User: The target is UPF0235 protein M2A_0704 from Tepidicaulis. Its site combines strands rich in acidic residues, adjoining loops and a helix near the C-terminus. The binder is a nanobody, numbered sequentially rather than by an antibody scheme.

Target: MSGGPEKAGEKGAGLRSHPEGLALTLKVVPGAKASRIDGWEEDADGSPLLRLRVSAAPEKGKANGAVLKLLAKSLGLPAGRLRVLSGQTGRTKVVLIEDAQRQEGGALTARLEAAARKK

Starting nanobody: QVQLVESGGGLVQAGGSLRLSCAASGATSSLKVMTWFRQAPGKEREFVAAVFLRSGFTTYLPSVKGRFTISRDNAKNTVYLQMSSLKPEDTAVYYCGGNKGSRILFYGEGDYWGQGTQVTVSS

Co-folded model of the target and the binder:
């Protein structure tokens, strides 16, 4: 096994190390008919973003609660383990999974992708 | 317009290997993502693997991770699926998809699709 989940094509590539856990960058589409995880998007730098939609209104700040609820459900974690680190009013957000260990990144990524496969 | 043509399917015994190819032609500079899906009779189309053509980021269906490898040859406008340790459950028609958007969507939504290539794994 080479170095870990940060390399392209390896488990955990969308989740990044953070001093307090693992961080995940999101692209959020608010105001959808139903909340769901869509899959991966690539930003201008080639970095993967998890694309998701939420049914909350598009007003600034309203989507954060819905985003955290969707992620917590998809990850199988309590909502209190999740915190918005940046992008509180924007569509690109960074969320921290508090106290997540680096070796958990692959399993957590697999849960997000499994949720994206559900209709 | 982009045309996608799959090849490399066939009959193989369990534990065997196959390499699928998806050759793209036409306005291929517009493609950002290429994806493999599969569909067994009576089942919904299932995401298998995808690659962002610029960055090389890949993602896989969990049941094939470690057994299948998606790769690209941008100079040939071709994407491959190397399948190893094949199981009867991998039996399906494998479809290549292509997207102009920089998004991997795990539902079978895509701008372009190939005709499919049959993979049959005997026990």
């Amino acid at each position: 096994m080479s170095g870990g989940p940060e390399k392209a094509g390896e488990k955990g590539a969308g989740l990044r190390s953070h001093p307090e856990g693992l961080a995940l960058t999101l692209k959020v589409v608010p105001g959808a008919k139903a909340s769901r995880i869509d899959g991966w998007e690539e930003d201008a730098d080639g970095s993967p973003l998890l694309r998701l939609r939420v049914s909350a209104a598009p007003e600034k700040g309203k989507a954060n609660g819905a985003v955290l609820k969707l992620l917590a459900k998809s990850l199988g974690l309590p909502a209190g383990r999740l915190r918005v680190l940046s992008g509180q009013t924007g569509r690109t957000k960074v969320v921290l999974i508090e106290d997540a260990q680096r070796q958990e990144g692959g399993a957590l990524t697999a849960r997000l992708e499994a949720a994206a496969r559900k209709k | 317009q982009v045309q996608l043509v799959e090849s490399g399917g066939g009959l193989v015994q369990a534990g065997g290997s196959l390499r699928l190819s998806c050759a793209a032609s036409g306005a291929t500079s517009s493609l950002k993502v290429m994806t493999w899906f599969r569909q067994a009779p009576g089942k919904e189309r299932e995401f298998v693997a995808a690659v962002f053509l610029r960055s090389g980021f890949t993602t896989y269906l969990p049941s094939v991770k470690g057994r299948f490898t998606i790769s690209r040859d941008n100079a040939k406008n071709t994407v491959y699926l190397q399948m190893s340790s094949l199981k009867p459950e991998d039996t399906a028609v494998y479809y290549c998809g292509g997207n102009k958007g920089s998004r991997i969507l795990f539902y079978g939504e895509g701008d372009y699709w190939g005709q499919g290539t049959q993979v049959t794994v005997s026990s």

How do they meet?

Expert: All structures and binding effects here come from computation, not experiment. In the binder's CDR3, Ser102 and Ile104 pair backbone to backbone with target Glu42 and Trp40, while Phe106 and Tyr107 reach the end of the target's helix. From CDR2, Phe52, Phe57 and Thr59 gather around target Trp40.

User: What does Phe52His+Phe106Gly+Tyr107Ile do to the binder?

Expert: Predicted binding is greatly reduced. Three aromatic side chains go: Phe52 from target Trp40, Glu41 and Glu42, and the CDR3 pair from around target Arg117. Lost packing is a plausible cause, but no reliable pose emerges.

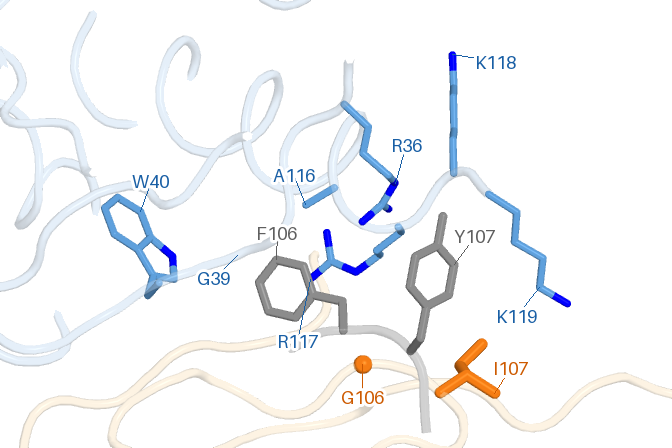
Tyr107Ile+Phe106Gly on the earlier pose, with old side chains gray, new ones orange and target residues, including Ala116, Arg117 and Lys119, blue. Each close-up shows one of several predicted models, with close polar atoms joined by dashes; the text follows the consensus of the predictions, so the two can differ.

User: And Phe52Tyr+Arg103Gly+Tyr107Pro?

Expert: Against the start, predicted binding is sharply reduced, and the binder's placement is uncertain. The original Arg103 rests against target Glu41 and Arg51, and Tyr107 hydrogen bonds to the target's tail. Glycine and proline remove those side chains and may also distort CDR3.

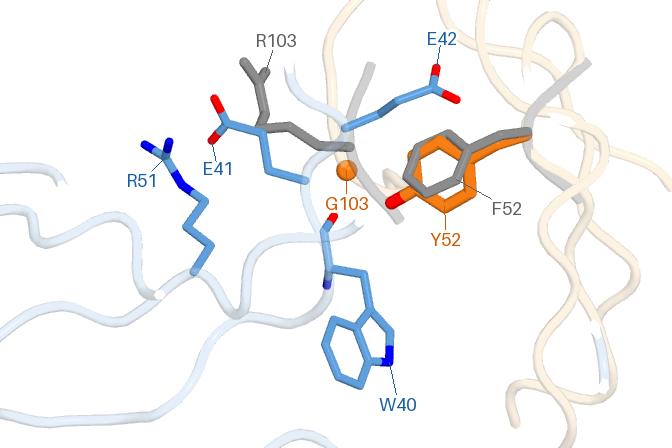
Phe52Tyr+Arg103Gly on the earlier pose, beside target Trp40, Glu41 and Arg51.

User: What about Phe52Tyr+Ser102Arg+Tyr107Glu?

Expert: Predicted binding is again greatly reduced, with no dependable pose. Arginine adds bulk where the binder pairs with target Glu42, and glutamate replaces the ring lying against target Arg117 and Lys119. Their individual effects cannot be separated.

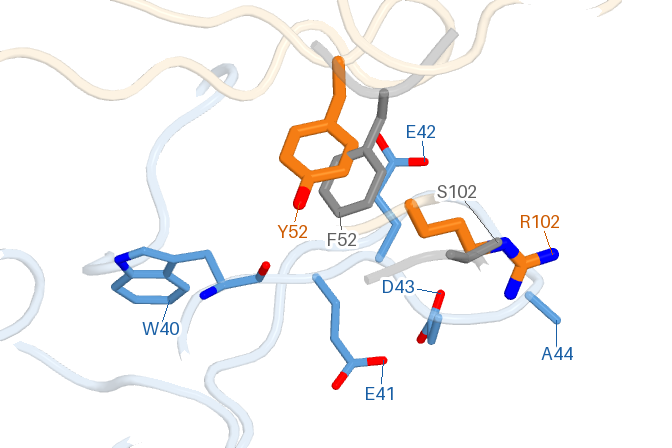
Phe52Tyr+Ser102Arg with target Trp40 through Ala44.

User: How does Ser102Gly+Gly110Ala fare?

Expert: Predicted binding is improved, making this the incumbent, the design that further mutations build on. Gly102 keeps the backbone bond to target Glu42, binder position 110 has no stable contact before or after, and binder Ser55 loses its bond to Glu42. These contacts do not explain the gain.

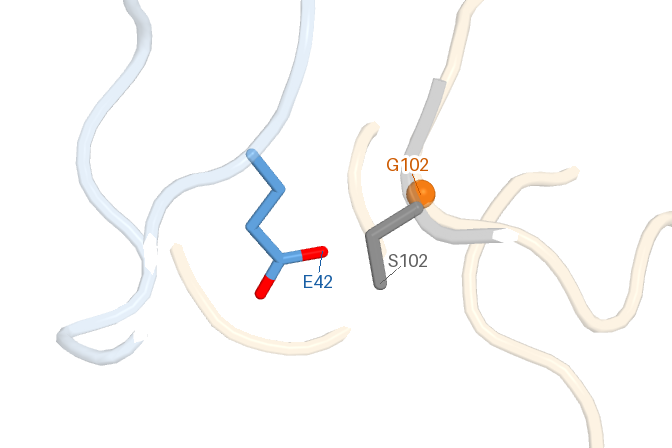
Ser102Gly beside target Glu42.

User: From there, what does Ile104Trp+Phe106Val do?

Expert: It leaves predicted binding greatly reduced and the pose unresolved. Tryptophan may be too bulky where Ile104 pairs with target Trp40, while valine may be too short to replace Phe106 against the target's helix.

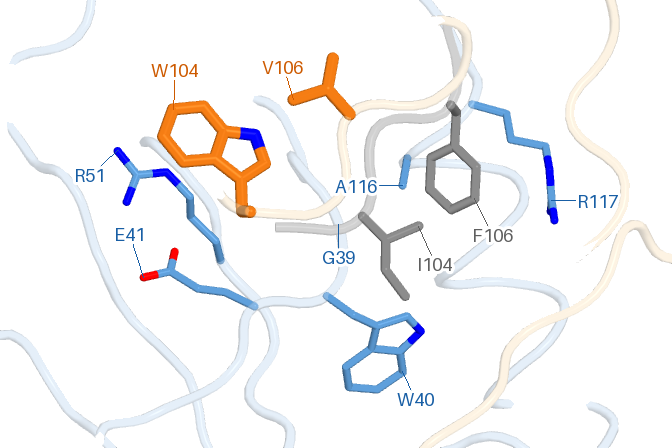
Ile104Trp+Phe106Val on the earlier pose, near target Trp40, Ala116 and Arg117.

User: And Gly102Asp+Arg103Tyr?

Expert: Predicted binding is reduced. Tyr103 preserves the packing against target Glu41 and Arg51, and Asp102 keeps the backbone bond but brings a negative charge near target Glu42. That repulsion may outweigh gains elsewhere, including a backbone bond from binder Phe106 to target Asp38.

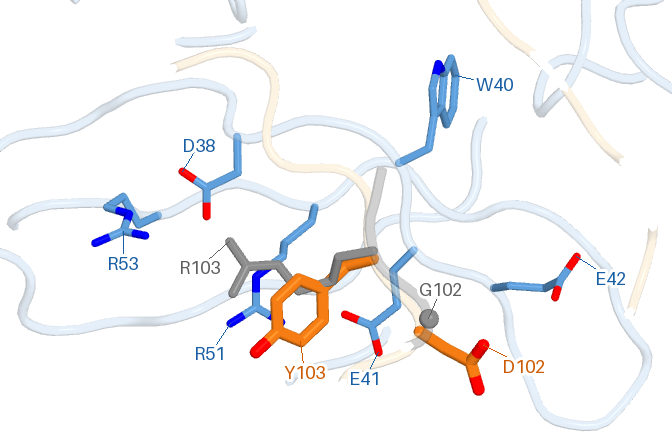
Gly102Asp+Arg103Tyr with target Glu41, Glu42 and Arg51.

User: What happens with Ser55Val+Gly102Ser+Arg103Ser?

Expert: Predicted binding is improved, and this becomes the incumbent, retaining Ala110 and restoring Ser102. Where Arg103 sits near the like charges of target Arg51 and Arg53, Ser103 hydrogen bonds to target Glu41. Binder Phe106 gains a backbone bond to target Asp38 and packs against it and Trp40. Val55 gives up a bond to target Gly46 and only grazes the surface. Less repulsion and longer backbone pairing plausibly help, though no mutation is isolated.

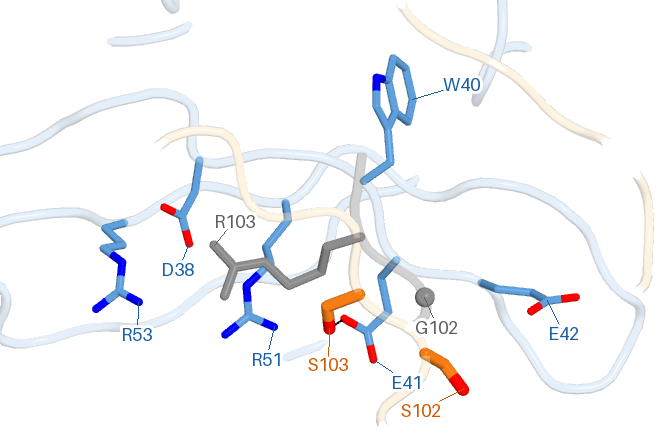
Arg103Ser+Gly102Ser with target Glu41, Glu42, Arg51 and Arg53.

User: How about Val55Thr+Ser103Arg+Gly108Pro?

Expert: Predicted binding is essentially unchanged, so the incumbent stays. Thr55 gains a hydrogen bond to target Glu42, while Arg103 trades serine's bond for packing against target Glu41 and Arg51. Like the glycine it replaces, Pro108 makes no lasting target contact.

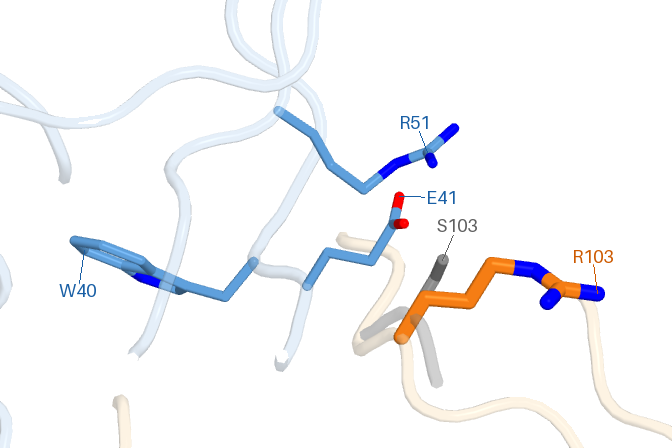
Ser103Arg near target Trp40, Glu41 and Arg51.

User: What does Phe52Leu+Phe57Val+Ser103Asp give?

Expert: Greatly reduced predicted binding, without a trustworthy pose. Both CDR2 rings that cover target Trp40 become smaller aliphatic groups, and an acid replaces the serine bonded to target Glu41. Poorer packing and charge repulsion could both contribute.

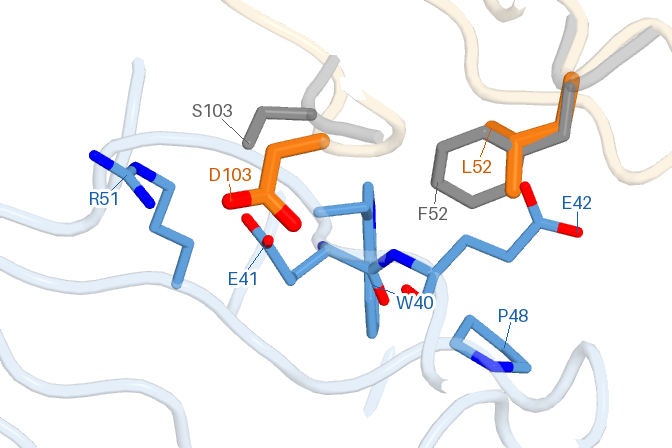
Ser103Asp+Phe52Leu on the earlier pose, with target Trp40, Glu41 and Glu42.

User: And Ser103Arg+Leu105Ser?

Expert: Predicted binding is strongly reduced. Arg103 loses the hydrogen bond to target Glu41 and puts positive charge beside target Arg51, while Ser105 gives up leucine's packing against that same arginine. Binder Phe106 also loses its hold on target Asp38, suggesting that this end of the pairing loosens.

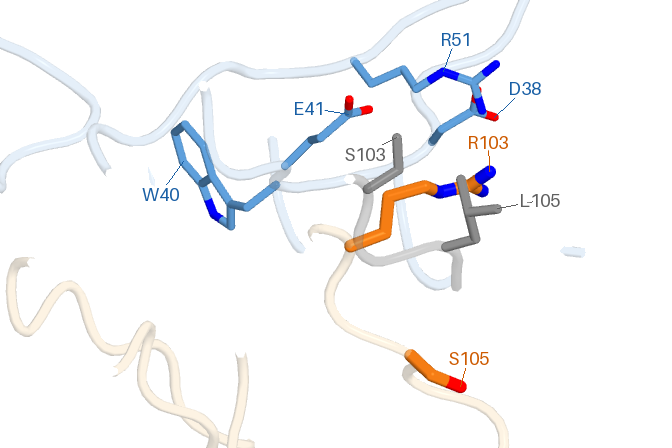
Ser103Arg+Leu105Ser with target Asp38, Glu41 and Arg51.

User: What about Leu105Phe+Phe106Tyr?

Expert: Here too, predicted binding is greatly reduced. Phe105 fails to keep leucine's contact with target Arg51. Tyr106 lies against target Ala116 and Arg117, but no longer meets Asp38, Gly39 or Trp40. These modest enlargements seem to fit the strand poorly, though either could be responsible.

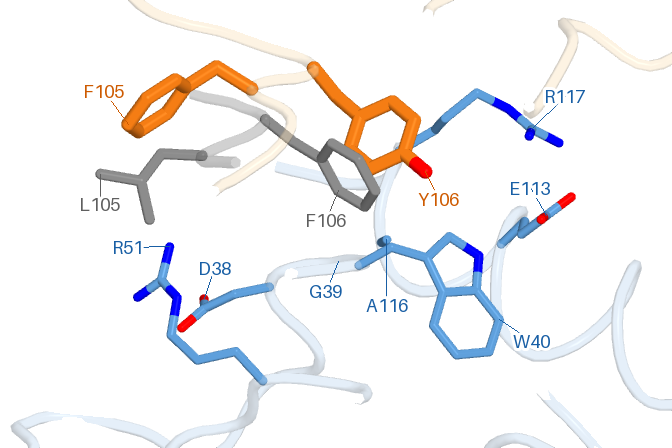
Leu105Phe+Phe106Tyr among target Asp38, Trp40, Arg51 and Ala116.

User: How does Ser102Gly+Ser103Arg+Leu105Ser compare with the incumbent?

Expert: Its predicted binding is reduced, and the pose moves. Gly102 still pairs with target Glu42, but Arg103 sits by target Arg51, Ser105 loses contact, and binder Phe106 leaves target Asp38. The setback is milder than with Ser103Arg+Leu105Ser alone, perhaps because glycine lets the loop adjust.

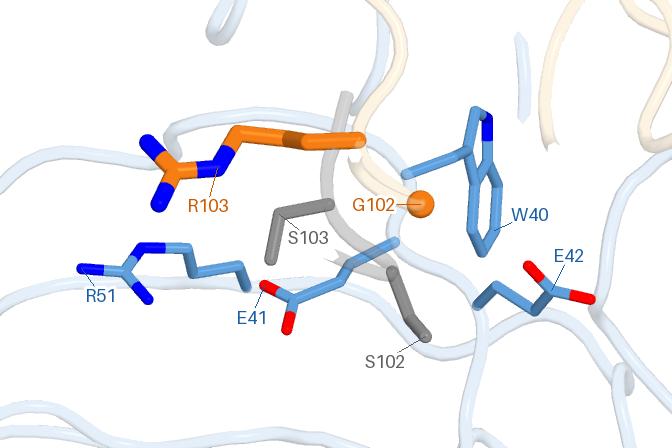
Ser102Gly+Ser103Arg beside target Glu41, Glu42 and Arg51.

User: And Ser103Asn+Leu105Arg?

Expert: Predicted binding is sharply reduced. The incumbent's Leu105 leans on target Arg51, so arginine there could be repelled, and asparagine may not reproduce serine's bond to target Glu41. With no reliable pose, both ideas remain inferences.

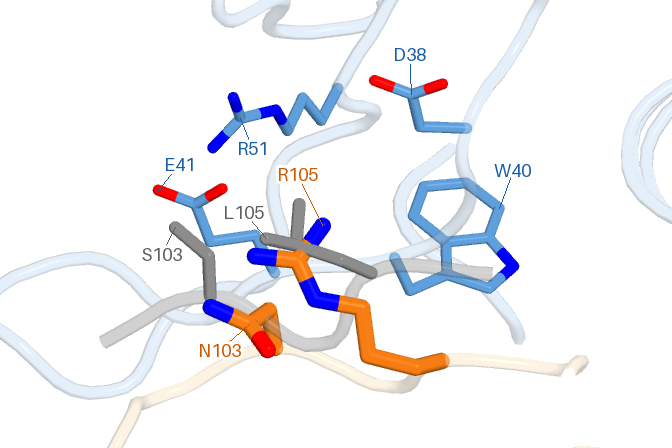
Ser103Asn+Leu105Arg with target Asp38, Glu41 and Arg51.

User: What follows from Met34Val+Ser102Gly+Ser103Arg?

Expert: This design has reduced predicted binding. Binder position 34, in CDR1, has no steady contact either way, and Gly102 keeps its backbone bond. Arg103 again approaches target Arg51, while binder Arg54 loses its salt bridge to target Glu42 and binder Phe106 its bond to target Asp38.

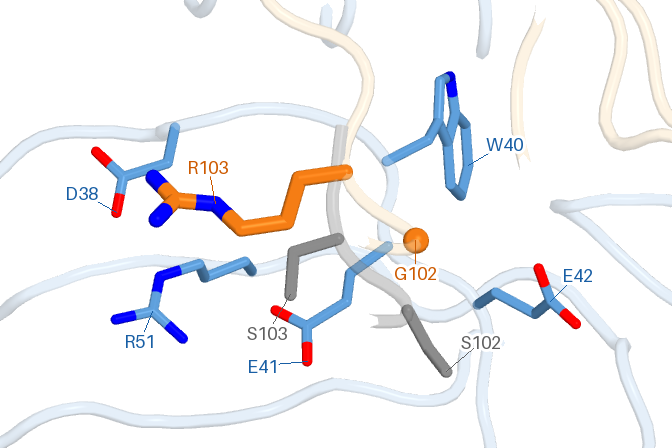
Ser102Gly+Ser103Arg with target Asp38, Glu41, Glu42 and Arg51.

User: What about Val55Thr+Ser103Arg?

Expert: Predicted binding is greatly reduced. The pose shifts, with Thr55 bonding to target Gly46 and Arg103 near target Arg51 and Arg53. The salt bridge to target Glu42 and the backbone bond to target Asp38 both disappear. The same pair with Gly108Pro roughly matches the incumbent, so proline compensates in that setting, possibly by stiffening CDR3.

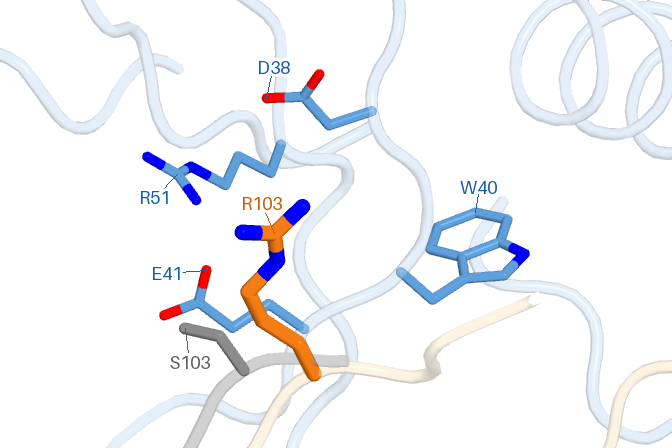
Ser103Arg among target Asp38, Trp40, Glu41 and Arg51.

User: And Val55Thr+Ser103Arg+Leu105Ser?

Expert: The result is strongly reduced predicted binding. Thr55 bonds to the backbone of target Gly46, but target Arg51 loses its leucine partner and faces binder Arg103. The salt bridge to target Glu42 and the pairing with target Asp38 go too, which the new bond apparently cannot offset.

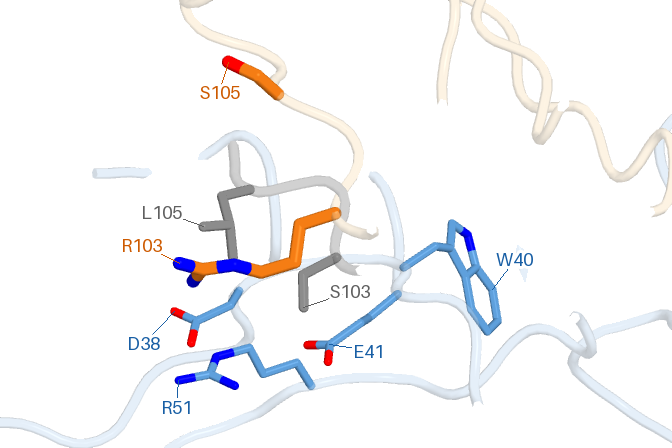
Ser103Arg+Leu105Ser near target Asp38, Glu41 and Arg51.

User: How does Ser103Ile+Leu105Ser+Tyr107Asn do?

Expert: Predicted binding is reduced. Ile103 spreads across target Asp38, Gly39, Glu41 and Arg51, but its side chain cannot hydrogen bond. Ser105 loses contact, and Asn107 only brushes target Arg36 and Lys119, where tyrosine packs. Binder Phe106 also releases target Asp38, so the added packing seems insufficient to cover the losses.

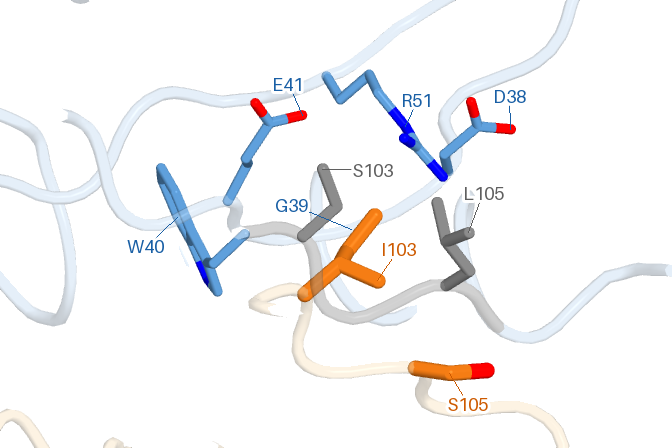
Ser103Ile+Leu105Ser with target Asp38, Gly39, Glu41 and Arg51.

User: What does Phe52Ala+Ser103Lys do?

Expert: Predicted binding is greatly reduced, and no pose can be trusted. Alanine strips away the ring lying on target Trp40, Glu41 and Glu42, while lysine may bring positive charge back toward target Arg51. Either could matter.

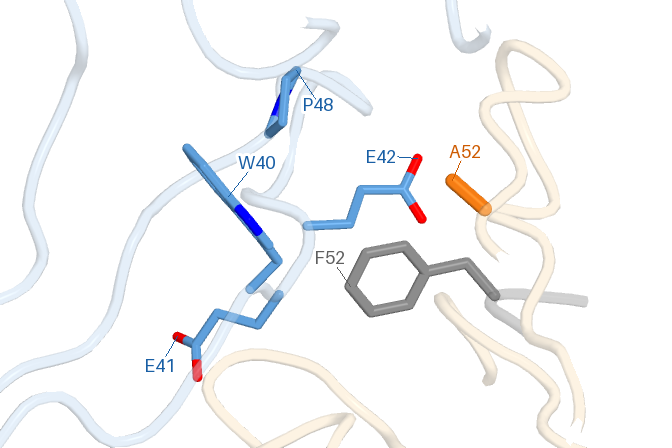
Phe52Ala beside target Trp40, Glu41, Glu42 and Pro48.

User: Which design is best overall?

Expert: The incumbent, which differs from the start by Ser55Val+Arg103Ser+Gly110Ala. Its predicted binding is greatly improved over the start, and its interface is modelled with confidence.

Final nanobody: QVQLVESGGGLVQAGGSLRLSCAASGATSSLKVMTWFRQAPGKEREFVAAVFLRVGFTTYLPSVKGRFTISRDNAKNTVYLQMSSLKPEDTAVYYCGGNKGSSILFYGEADYWGQGTQVTVSS

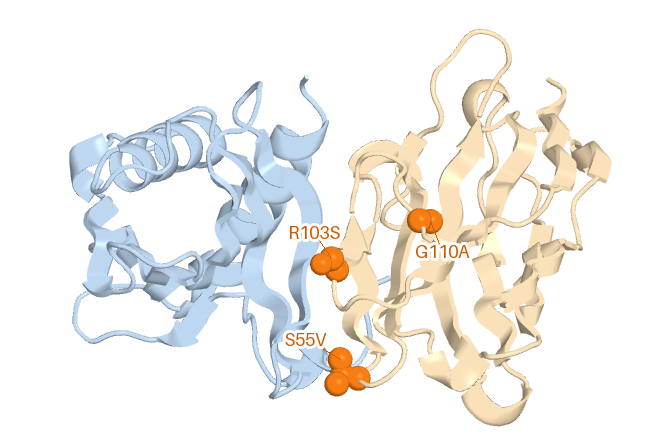
The whole final complex, with the target pale blue, the binder pale orange and side chains that differ from the start as orange spheres.

User: What does this target want from a binder?

Expert: The predictions favor a CDR3 that pairs along the target's strand, with binder positions 102, 104 and 106 bonding to the backbones of target Glu42, Trp40 and Asp38. The Asp38 bond is often missing in poorer designs, though it does not guarantee a gain. The preferred binder side chains are serine or glycine at 102, a small neutral hydrogen bonding serine at 103, isoleucine at 104 and leucine at 105 against target Arg51. Binder Phe106 and Tyr107 then bridge the target's strand and helix.

They also favor aromatic rings at binder positions 52 and 57 around target Trp40, with binder Thr59 bonding to target Glu113. Salt bridges join binder Arg54 to target Glu42 and binder framework Glu44 to target Lys119.

The predictions argue against shrinking the aromatic residues, enlarging binder positions 104 to 106, or placing acids beside target Glu41 and Glu42, although this evidence comes from combined mutations. Despite the site's many acids, positive charge near target Arg51 is generally disfavored: restoring binder Arg103 leaves predicted binding unchanged only in the design that also carries Pro108.